Binder design against the tail assembly chaperone of Lysinibacillus halotolerans

The target is the tail assembly chaperone from Lysinibacillus halotolerans, or possibly one domain of it: MIGKRKLPVVELFDVEVKEENGEFFEEKTNKERFPLFFNNHSLKVGREYGILEKALESELLEMISAMGIEAATKGELSATEVVLVKDKLDKEHMKNIIYLGYVGPRNDYYDLETFKNKYNADFEEVLDTYLNLLMYNFSKDTNNNFKKALEQATEKQKGKK

The starting minibinder is: KKKKKRMLKMLKEMKKEVKEELKEVKKAIEKSSNKEVIQKYYMSGILFIILLFLINIFAKDLE

The two are predicted to dock like this:
């Protein structure tokens, strides 16, 4: 049983190059911390940027339904399935999803390009933040943007015809 | 390298947390006779299965 889960956060900063005695050092400036939260605002922005039209999470649901839940939880995936998922779920996709979490709770926010220029996390940090954002969002018992998207995808599969 | 070991440890910890959430979802479904409650927990279960799927993919890449 997991206790109360805190919101994931991102740190944004600028990197400036500072010179001392002929040597160069980087300096982090203008540090800002923001909580991540998905809501309808995240969905609206995601559609405007075209980030959510790909429906990767819906494709993952389809793959899991075809494989069976038991096989998916054990990680028994074909090489083709692994390649397909990793081709669609790269560092840039994860940053796009994190951006939507950044936008959700706010009215005043950086555009996507500016956000990415200030978000200097490495792959490990991006993956950790991405997975925690999904985990937080999936654990909520409220109107959830990903739950809505998955419900719509499930209804499409069922009602096809 | 050292980064890969840290990330694998992080993924294993997340996998444990997701499995605990799935156990709680299973318990809630088994105890309920209400269709709306069962459907809500069933959707939560599917979402956590997706998380396990993602964790397993990235963990396999690091092994």
């Amino acid at each position: 049983m997991i206790g109360k889960r805190k919101l994931p956060v991102v740190e944004l900063f600028d990197v400036e190059v500072k010179e001392e005695n002929g040597e160069f050092f980087e300096e982090k400036t203008n540090k800002e911390r923001f909580p991540l939260f998905f809501n309808n605002h995240s969905l609206k922005v995601g559609r405007e940027y075209g980030i959510l039209e790909k429906a990767l999470e819906s494709e993952l649901l389809e793959m899991i339904s075809a494989m069976g839940i038991e096989a998916a939880t054990k990680g028994e995936l074909s090489a083709t399935e692994v390649v397909l998922v990793k081709d669609k779920l790269d560092k840039e996709h994860m940053k796009n999803i994190i951006y939507l979490g950044y936008v959700g709770p706010r009215n005043d926010y950086y555009d996507l390009e500016t956000f990415k220029n200030k978000y200097n996390a490495d792959f490990e940090e991006v993956l950790d933040t991405y997975l925690n954002l999904l985990m937080y969002n999936f654990s909520k018992d409220t109107n959830n943007n990903f739950k809505k998207a998955l419900e719509q995808a499930t209804e499409k599969q069922k009602g096809k015809k | 390298k050292k980064k890969k070991k840290r990330m694998l440890k992080m993924l294993k910890e997340m996998k444990k947390e997701v499995k605990e959430e799935l156990k709680e979802v299973k318990k809630a479904i088994e105890k309920s006779s209400n269709k709306e409650v069962i459907q809500k927990y069933y959707m939560s279960g599917i979402l956590f299965i997706i998380l396990l799927f993602l964790i397993n993919i990235f963990a396999k890449d690091l092994e």

Nothing here is measured: the structures and the effects on binding are all computational predictions.

The first trial is L62Y, at the end of the binder's second helix, where the leucine makes no steady contact with the target. Predicted binding is much stronger, and this design becomes the incumbent. The tyrosine lies against target E124 and hydrogen-bonds to it, so a longer side chain with a polar tip probably gives the helix end an anchor that leucine cannot.

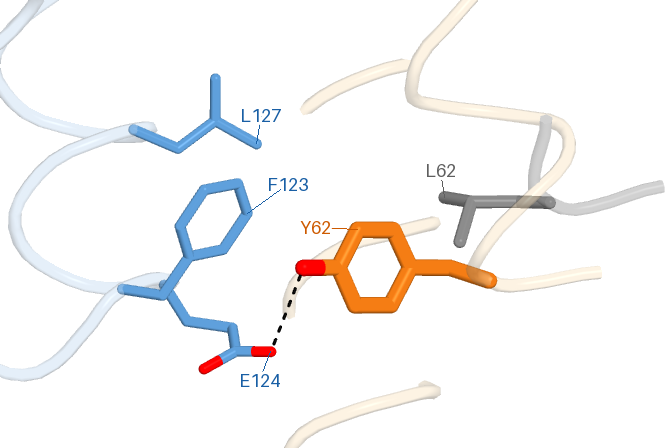
L62Y beside target F123, E124 and L127, with the old side chain gray, the new one orange and target residues blue. Each close-up shows one of several predicted models, with close polar atoms joined by dashes; only those that persist from model to model count as bonds in the text.

Trial 2 pairs K40G and L47K on the second helix. In the incumbent, K40 has no lasting partner, while L47 rests on target F138 and K147. Predicted affinity increases, and both swaps are kept. The binder shifts, and the G40 backbone hydrogen-bonds to target N145. K47 still touches F138 and adds a salt bridge to target D141. Lysine's greasy stem and charged tip plausibly suit that mixed surface, though the swaps share the credit.

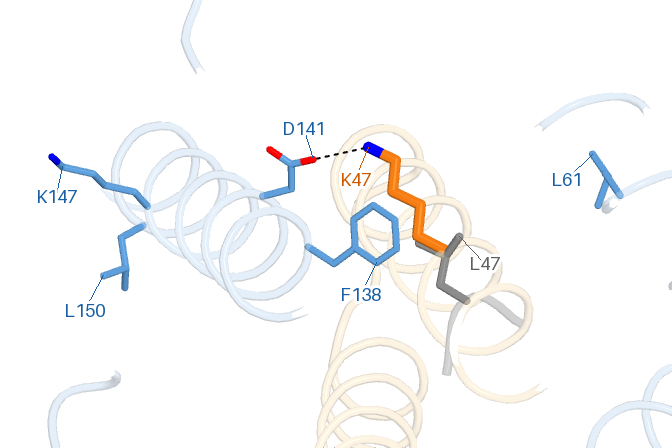
L47K with target L61, F138, D141, K147 and L150.

Trial 3 is E21I on the first helix, where the glutamate forms a salt bridge with target R5 and a hydrogen bond with target S139. The variant is expected to be a stronger binder and takes over. I21 packs against target I2, and binder E17 gains a contact with target M135. The polar bonds may have done little to repay the cost of taking a carboxylate out of water.

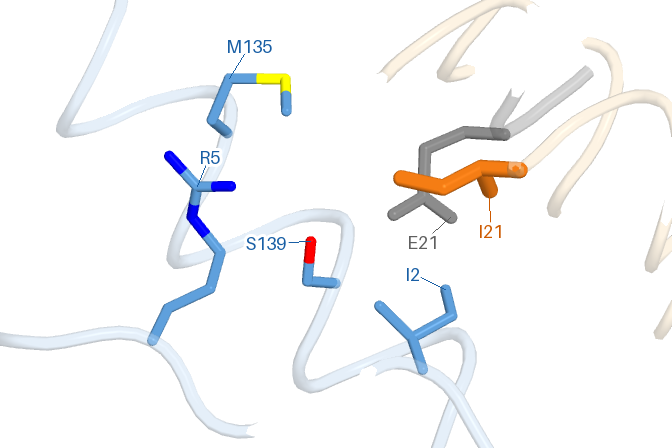
E21I with target I2, R5, M135 and S139.

Trial 4 combines K26D, Y41L and F53V. K26 has no steady partner, Y41 lies on target N145 and F146, and F53 reaches target I64, A72, L77 and V85. The combination is predicted to be advantageous and is carried forward. D26 also stays clear of the target, L41 keeps the tyrosine's partners, and V53 retains only I64 and A72. Binder V25 now meets target F146, and binder N34 meets target Q152. Smaller side chains may let the helices settle better, but no swap is isolated.

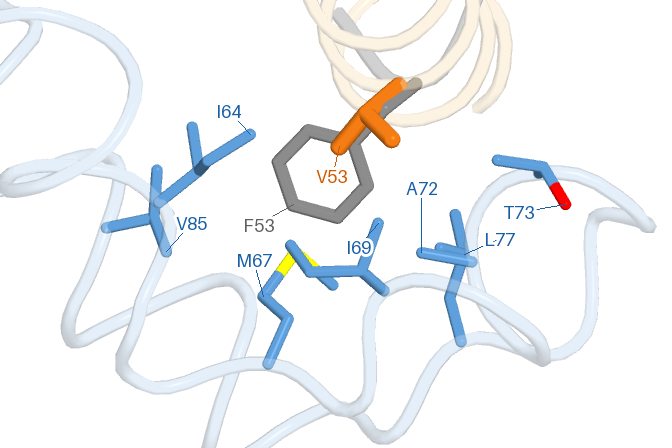
F53V among target I64, A72, L77, V85 and their neighbours.

Trial 5 tests L52F and D61N. L52 touches target T73, and D61 forms a salt bridge with target K86. Predicted binding is much weaker, so the incumbent stays. The variant cannot be placed reliably on the target. Crowding by the new ring or loss of the charge pair could each be responsible.

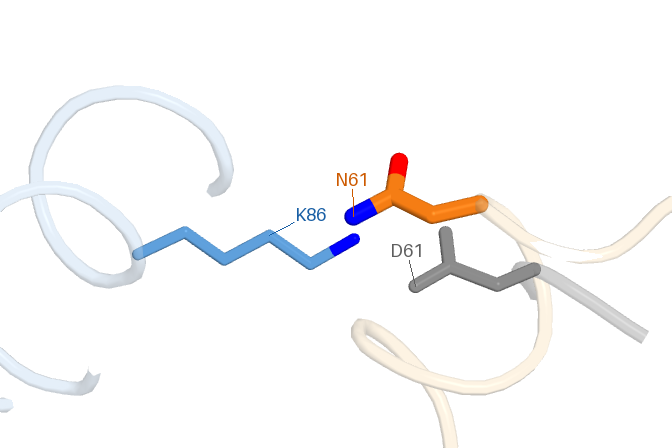
D61N near target K86, with the variant laid onto the earlier design's pose.

Trial 6 brings together M14L, N56Y and Y62F. M14 lies across target L131, N132 and M135; N56 hydrogen-bonds to the backbone of target A72 and T73; Y62 bonds to target E124. The set is predicted to be very damaging and is dropped. No dependable binding mode emerges. Phenylalanine lacks tyrosine's hydroxyl, and tyrosine is unlikely to reproduce asparagine's short-range bonds, but the blame cannot be divided.

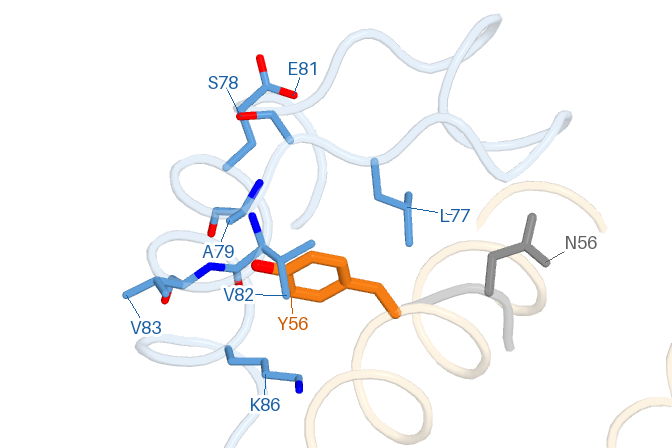
N56Y laid onto the earlier design's pose, near target L77, V82, K86 and their neighbours.

Trial 7 is I50Y, in the middle of the second helix, where isoleucine nestles against target E57, L60, L61 and I64. Predicted affinity decreases, and the isoleucine stays. The tyrosine finds a hydrogen bond to target Y130 but keeps only L60 of the old partners. A long, flat ring probably fills this largely aliphatic site less well than a compact branched chain.

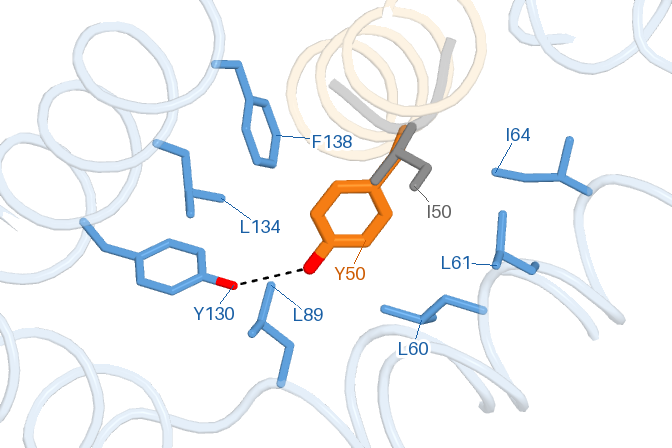
I50Y with target L60, L61, I64, Y130 and nearby residues.

Trial 8 makes A28R, L54M and F58L. A28 touches target F146, L54 sits on target L89 and L131, and F58 contacts target K86, M94, F123 and L127. This design is far inferior by the score and is set aside. R28 still meets F146, and M54 reaches target L56, L60, L89 and L134, while L58 touches just L89 and L127. Losing the ring's reach is a plausible cause, although either companion swap may contribute.

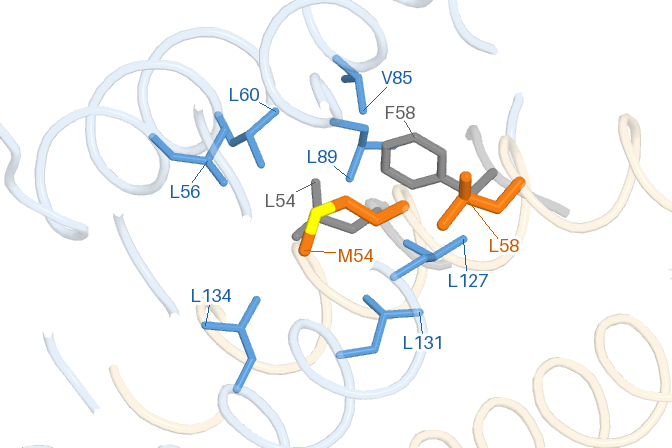
L54M and F58L with target L56, L60, L89, L127, L131 and L134.

Trial 9 is M10F on the first helix, where methionine leans on target D128. The swap is predicted to be tolerated, with no clear gain, so the incumbent stands. The ring keeps D128 and extends to target L131 and N132. This partly polar patch seems to offer little reward for extra hydrophobic surface.

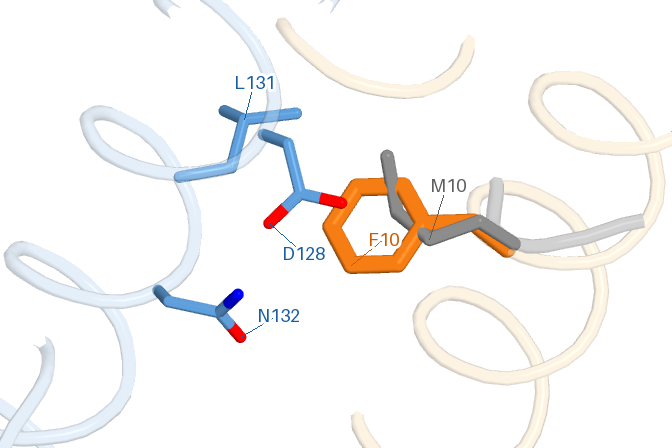
M10F with target D128, L131 and N132.

Trial 10, K3N, replaces a lysine near the binder's N-terminus that forms salt bridges with target D122 and E124. Predicted binding is essentially unchanged, and the swap is not adopted. The asparagine only grazes D122. Charge pairs at the rim of an interface compete with water, which may explain why these appear dispensable.

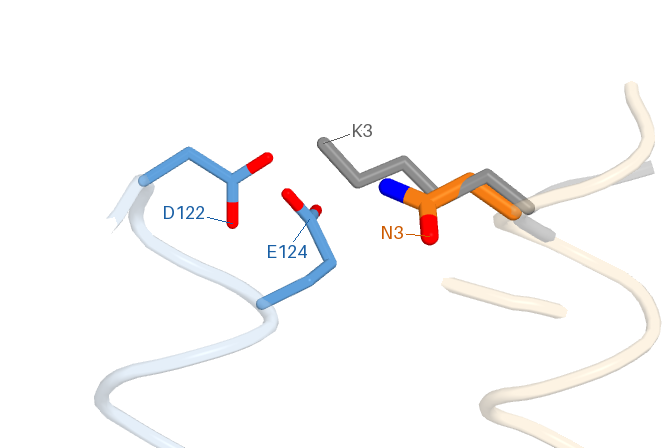
K3N with target D122 and E124.

Trial 11 is F58V alone, removing the ring that spans target K86, M94, F123 and L127. The result is expected to be a weaker binder, and F58 is retained. Valine reaches only L127, and binder N56 loses its bond to the backbone of target A72. The pocket appears to need a large hydrophobic side chain, consistent with trial 8.

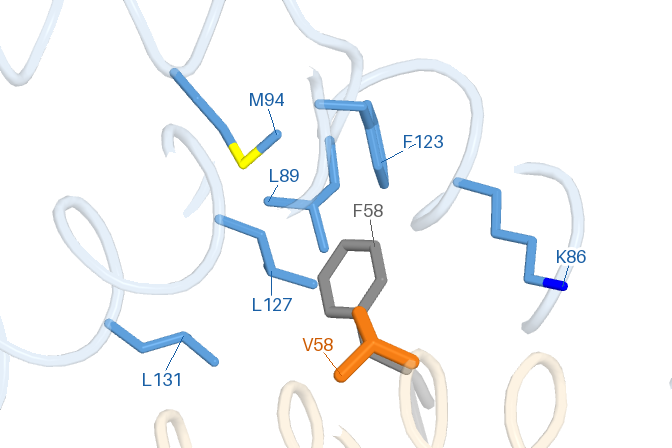
F58V with target K86, L89, M94, F123, L127 and L131.

Trial 12 couples S44N with Y62R. S44 hydrogen-bonds to target T142 and N145, and Y62 to target E124. Predicted affinity decreases sharply, and neither swap is kept. The binder moves, leaving both new residues without a steady partner, and its contacts from I21 to target I2 and from A28 to target F146 disappear. Asparagine may not fit where serine does, and arginine fails to pair with E124 despite its complementary charge.

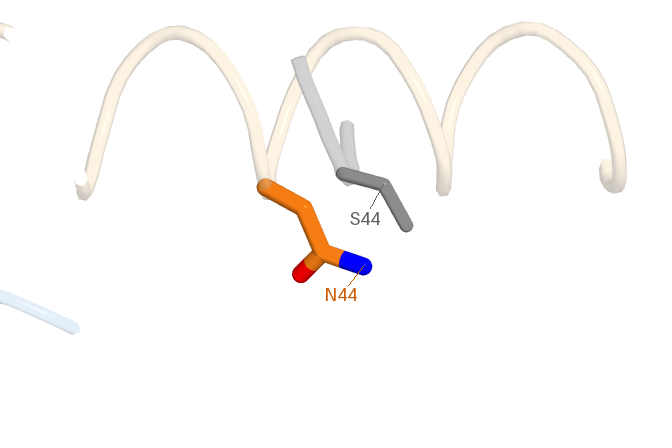
S44N, with the old binder laid onto the new pose and no target residue close enough to draw.

Trial 13 tries E17I and I57T. Binder E17 pairs with target R5 and touches target M135, while binder I57 packs against target M67, V85 and K86. Predicted binding is weaker, and the incumbent holds. I17 keeps M135 but cannot form the salt bridge, and T57 touches target V82 and V85. Either the lost charge or the hydroxyl in a mostly nonpolar site could account for the decline.

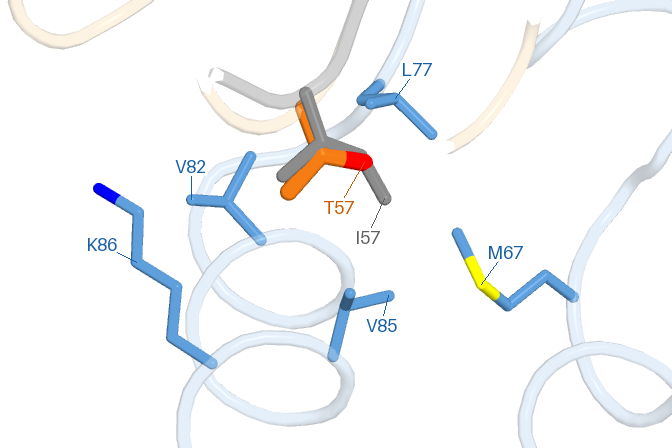
I57T with target M67, L77, V82, V85 and K86.

Trial 14 is I21T, at the isoleucine that rests on target I2. By the score it is about level with the incumbent, which remains. Threonine keeps the I2 contact. Together with trial 3, this suggests that an uncharged, branched residue is enough here, and that the earlier gain may owe much to removing glutamate.

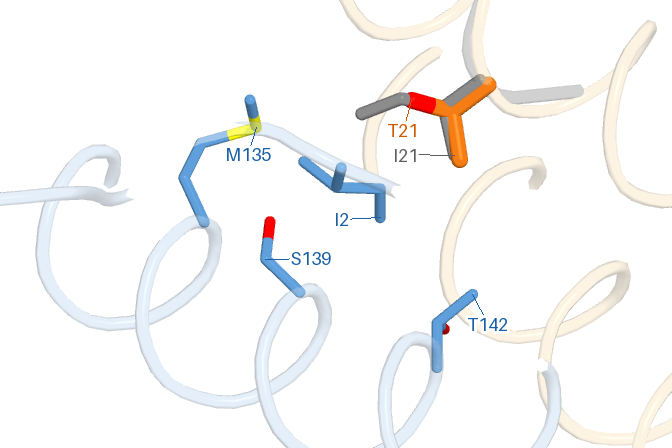
I21T with target I2, M135, S139 and T142.

Trial 15 groups E17W, L41E and L51I. E17 pairs with target R5, L41 lies on target N145 and F146, and L51 packs against target L134, M135 and F138. The variant is expected to be a much weaker binder and is discarded. Its placement is too uncertain for contacts to be read. A lost salt bridge, a charge beside F146 and altered branching in the core are all candidate causes.

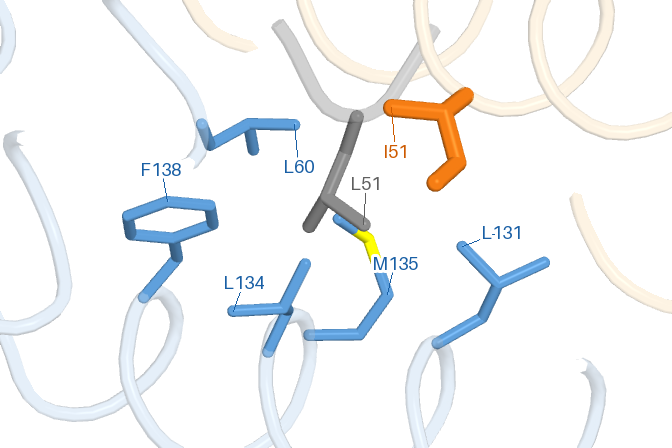
L51I with target L60, L131, L134, M135 and F138.

Trial 16 is E17P with L41F, again replacing the partners of target R5 and M135 and of target N145 and F146. The pair is predicted to be severely damaging and is not retained. No convincing pose is found. Proline within the first helix would be expected to disrupt its backbone hydrogen bonds, though the bulkier residue at 41 may also interfere.

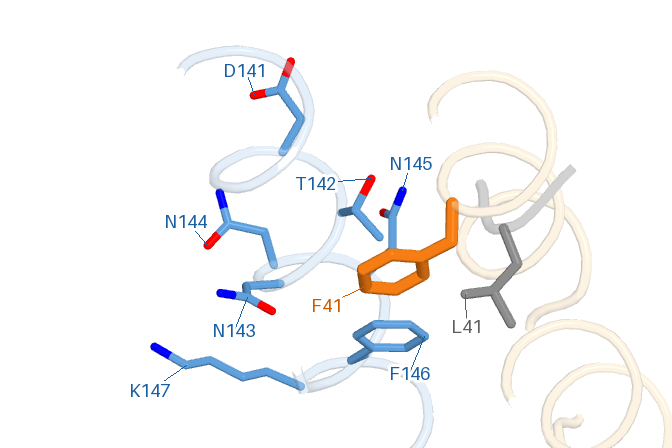
L41F laid onto the earlier design's pose, near target N145, F146 and their neighbours.

Trial 17 joins F58D and Y62R, replacing the ring beside target M94, F123 and L127 and the tyrosine bonded to target E124. Predicted binding is far weaker, leaving the incumbent in place. The variant has no well-defined position on the target. Aspartate is probably a poor match for that hydrophobic pocket, and the tyrosine anchor goes at the same time.

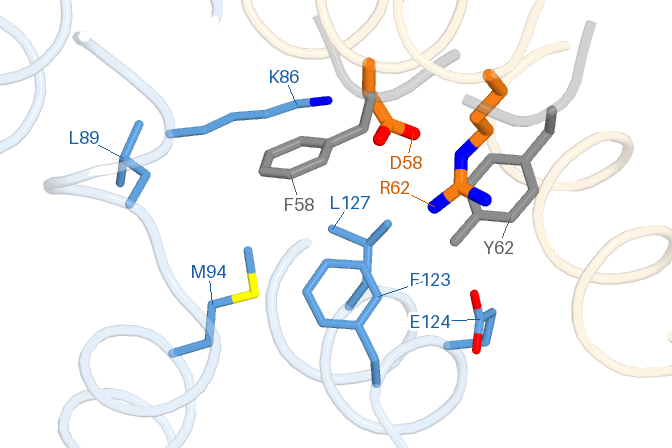
F58D and Y62R laid onto the earlier design's pose, with target K86, L89, M94, F123, E124 and L127.

The best design is the one from trial 4, carrying E21I, K26D, K40G, Y41L, L47K, F53V and L62Y. Its interface is modelled with confidence, and its predicted binding is much stronger than that of the starting design.

Its sequence is: KKKKKRMLKMLKEMKKEVKEILKEVDKAIEKSSNKEVIQGLYMSGIKFIILLVLINIFAKDYE

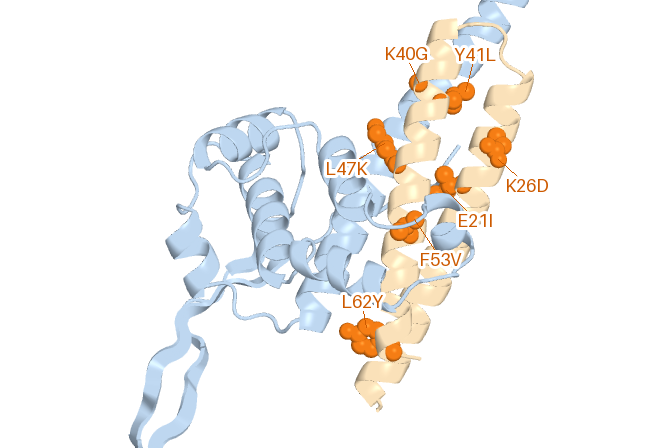
The whole final complex, with the target pale blue, the binder pale orange and side chains that differ from the start as orange spheres.

The predictions favor a binder whose second helix carries a hydrophobic core held by polar contacts at either end. Single swaps give the clearest guidance: isoleucine over tyrosine at binder position 50, against target L60, L61 and I64; a large ring over valine at 58, against target M94, F123 and L127; tyrosine over leucine at 62, bonding to target E124; and an uncharged, branched residue over glutamate at 21, beside target I2. Binder positions 3 and 10 appear more forgiving.

Other preferences rest on combined swaps and are less certain. On the binder they include nonpolar side chains at 41, 51, 53, 54 and 57, glycine at 40, serine at 44 and asparagine at 56, with E17, K47 and D61 pairing with target R5, D141 and K86, respectively. The predictions argue against shrinking or charging position 58, putting proline inside a helix, and trading well-fitted packing for a lone hydrogen bond.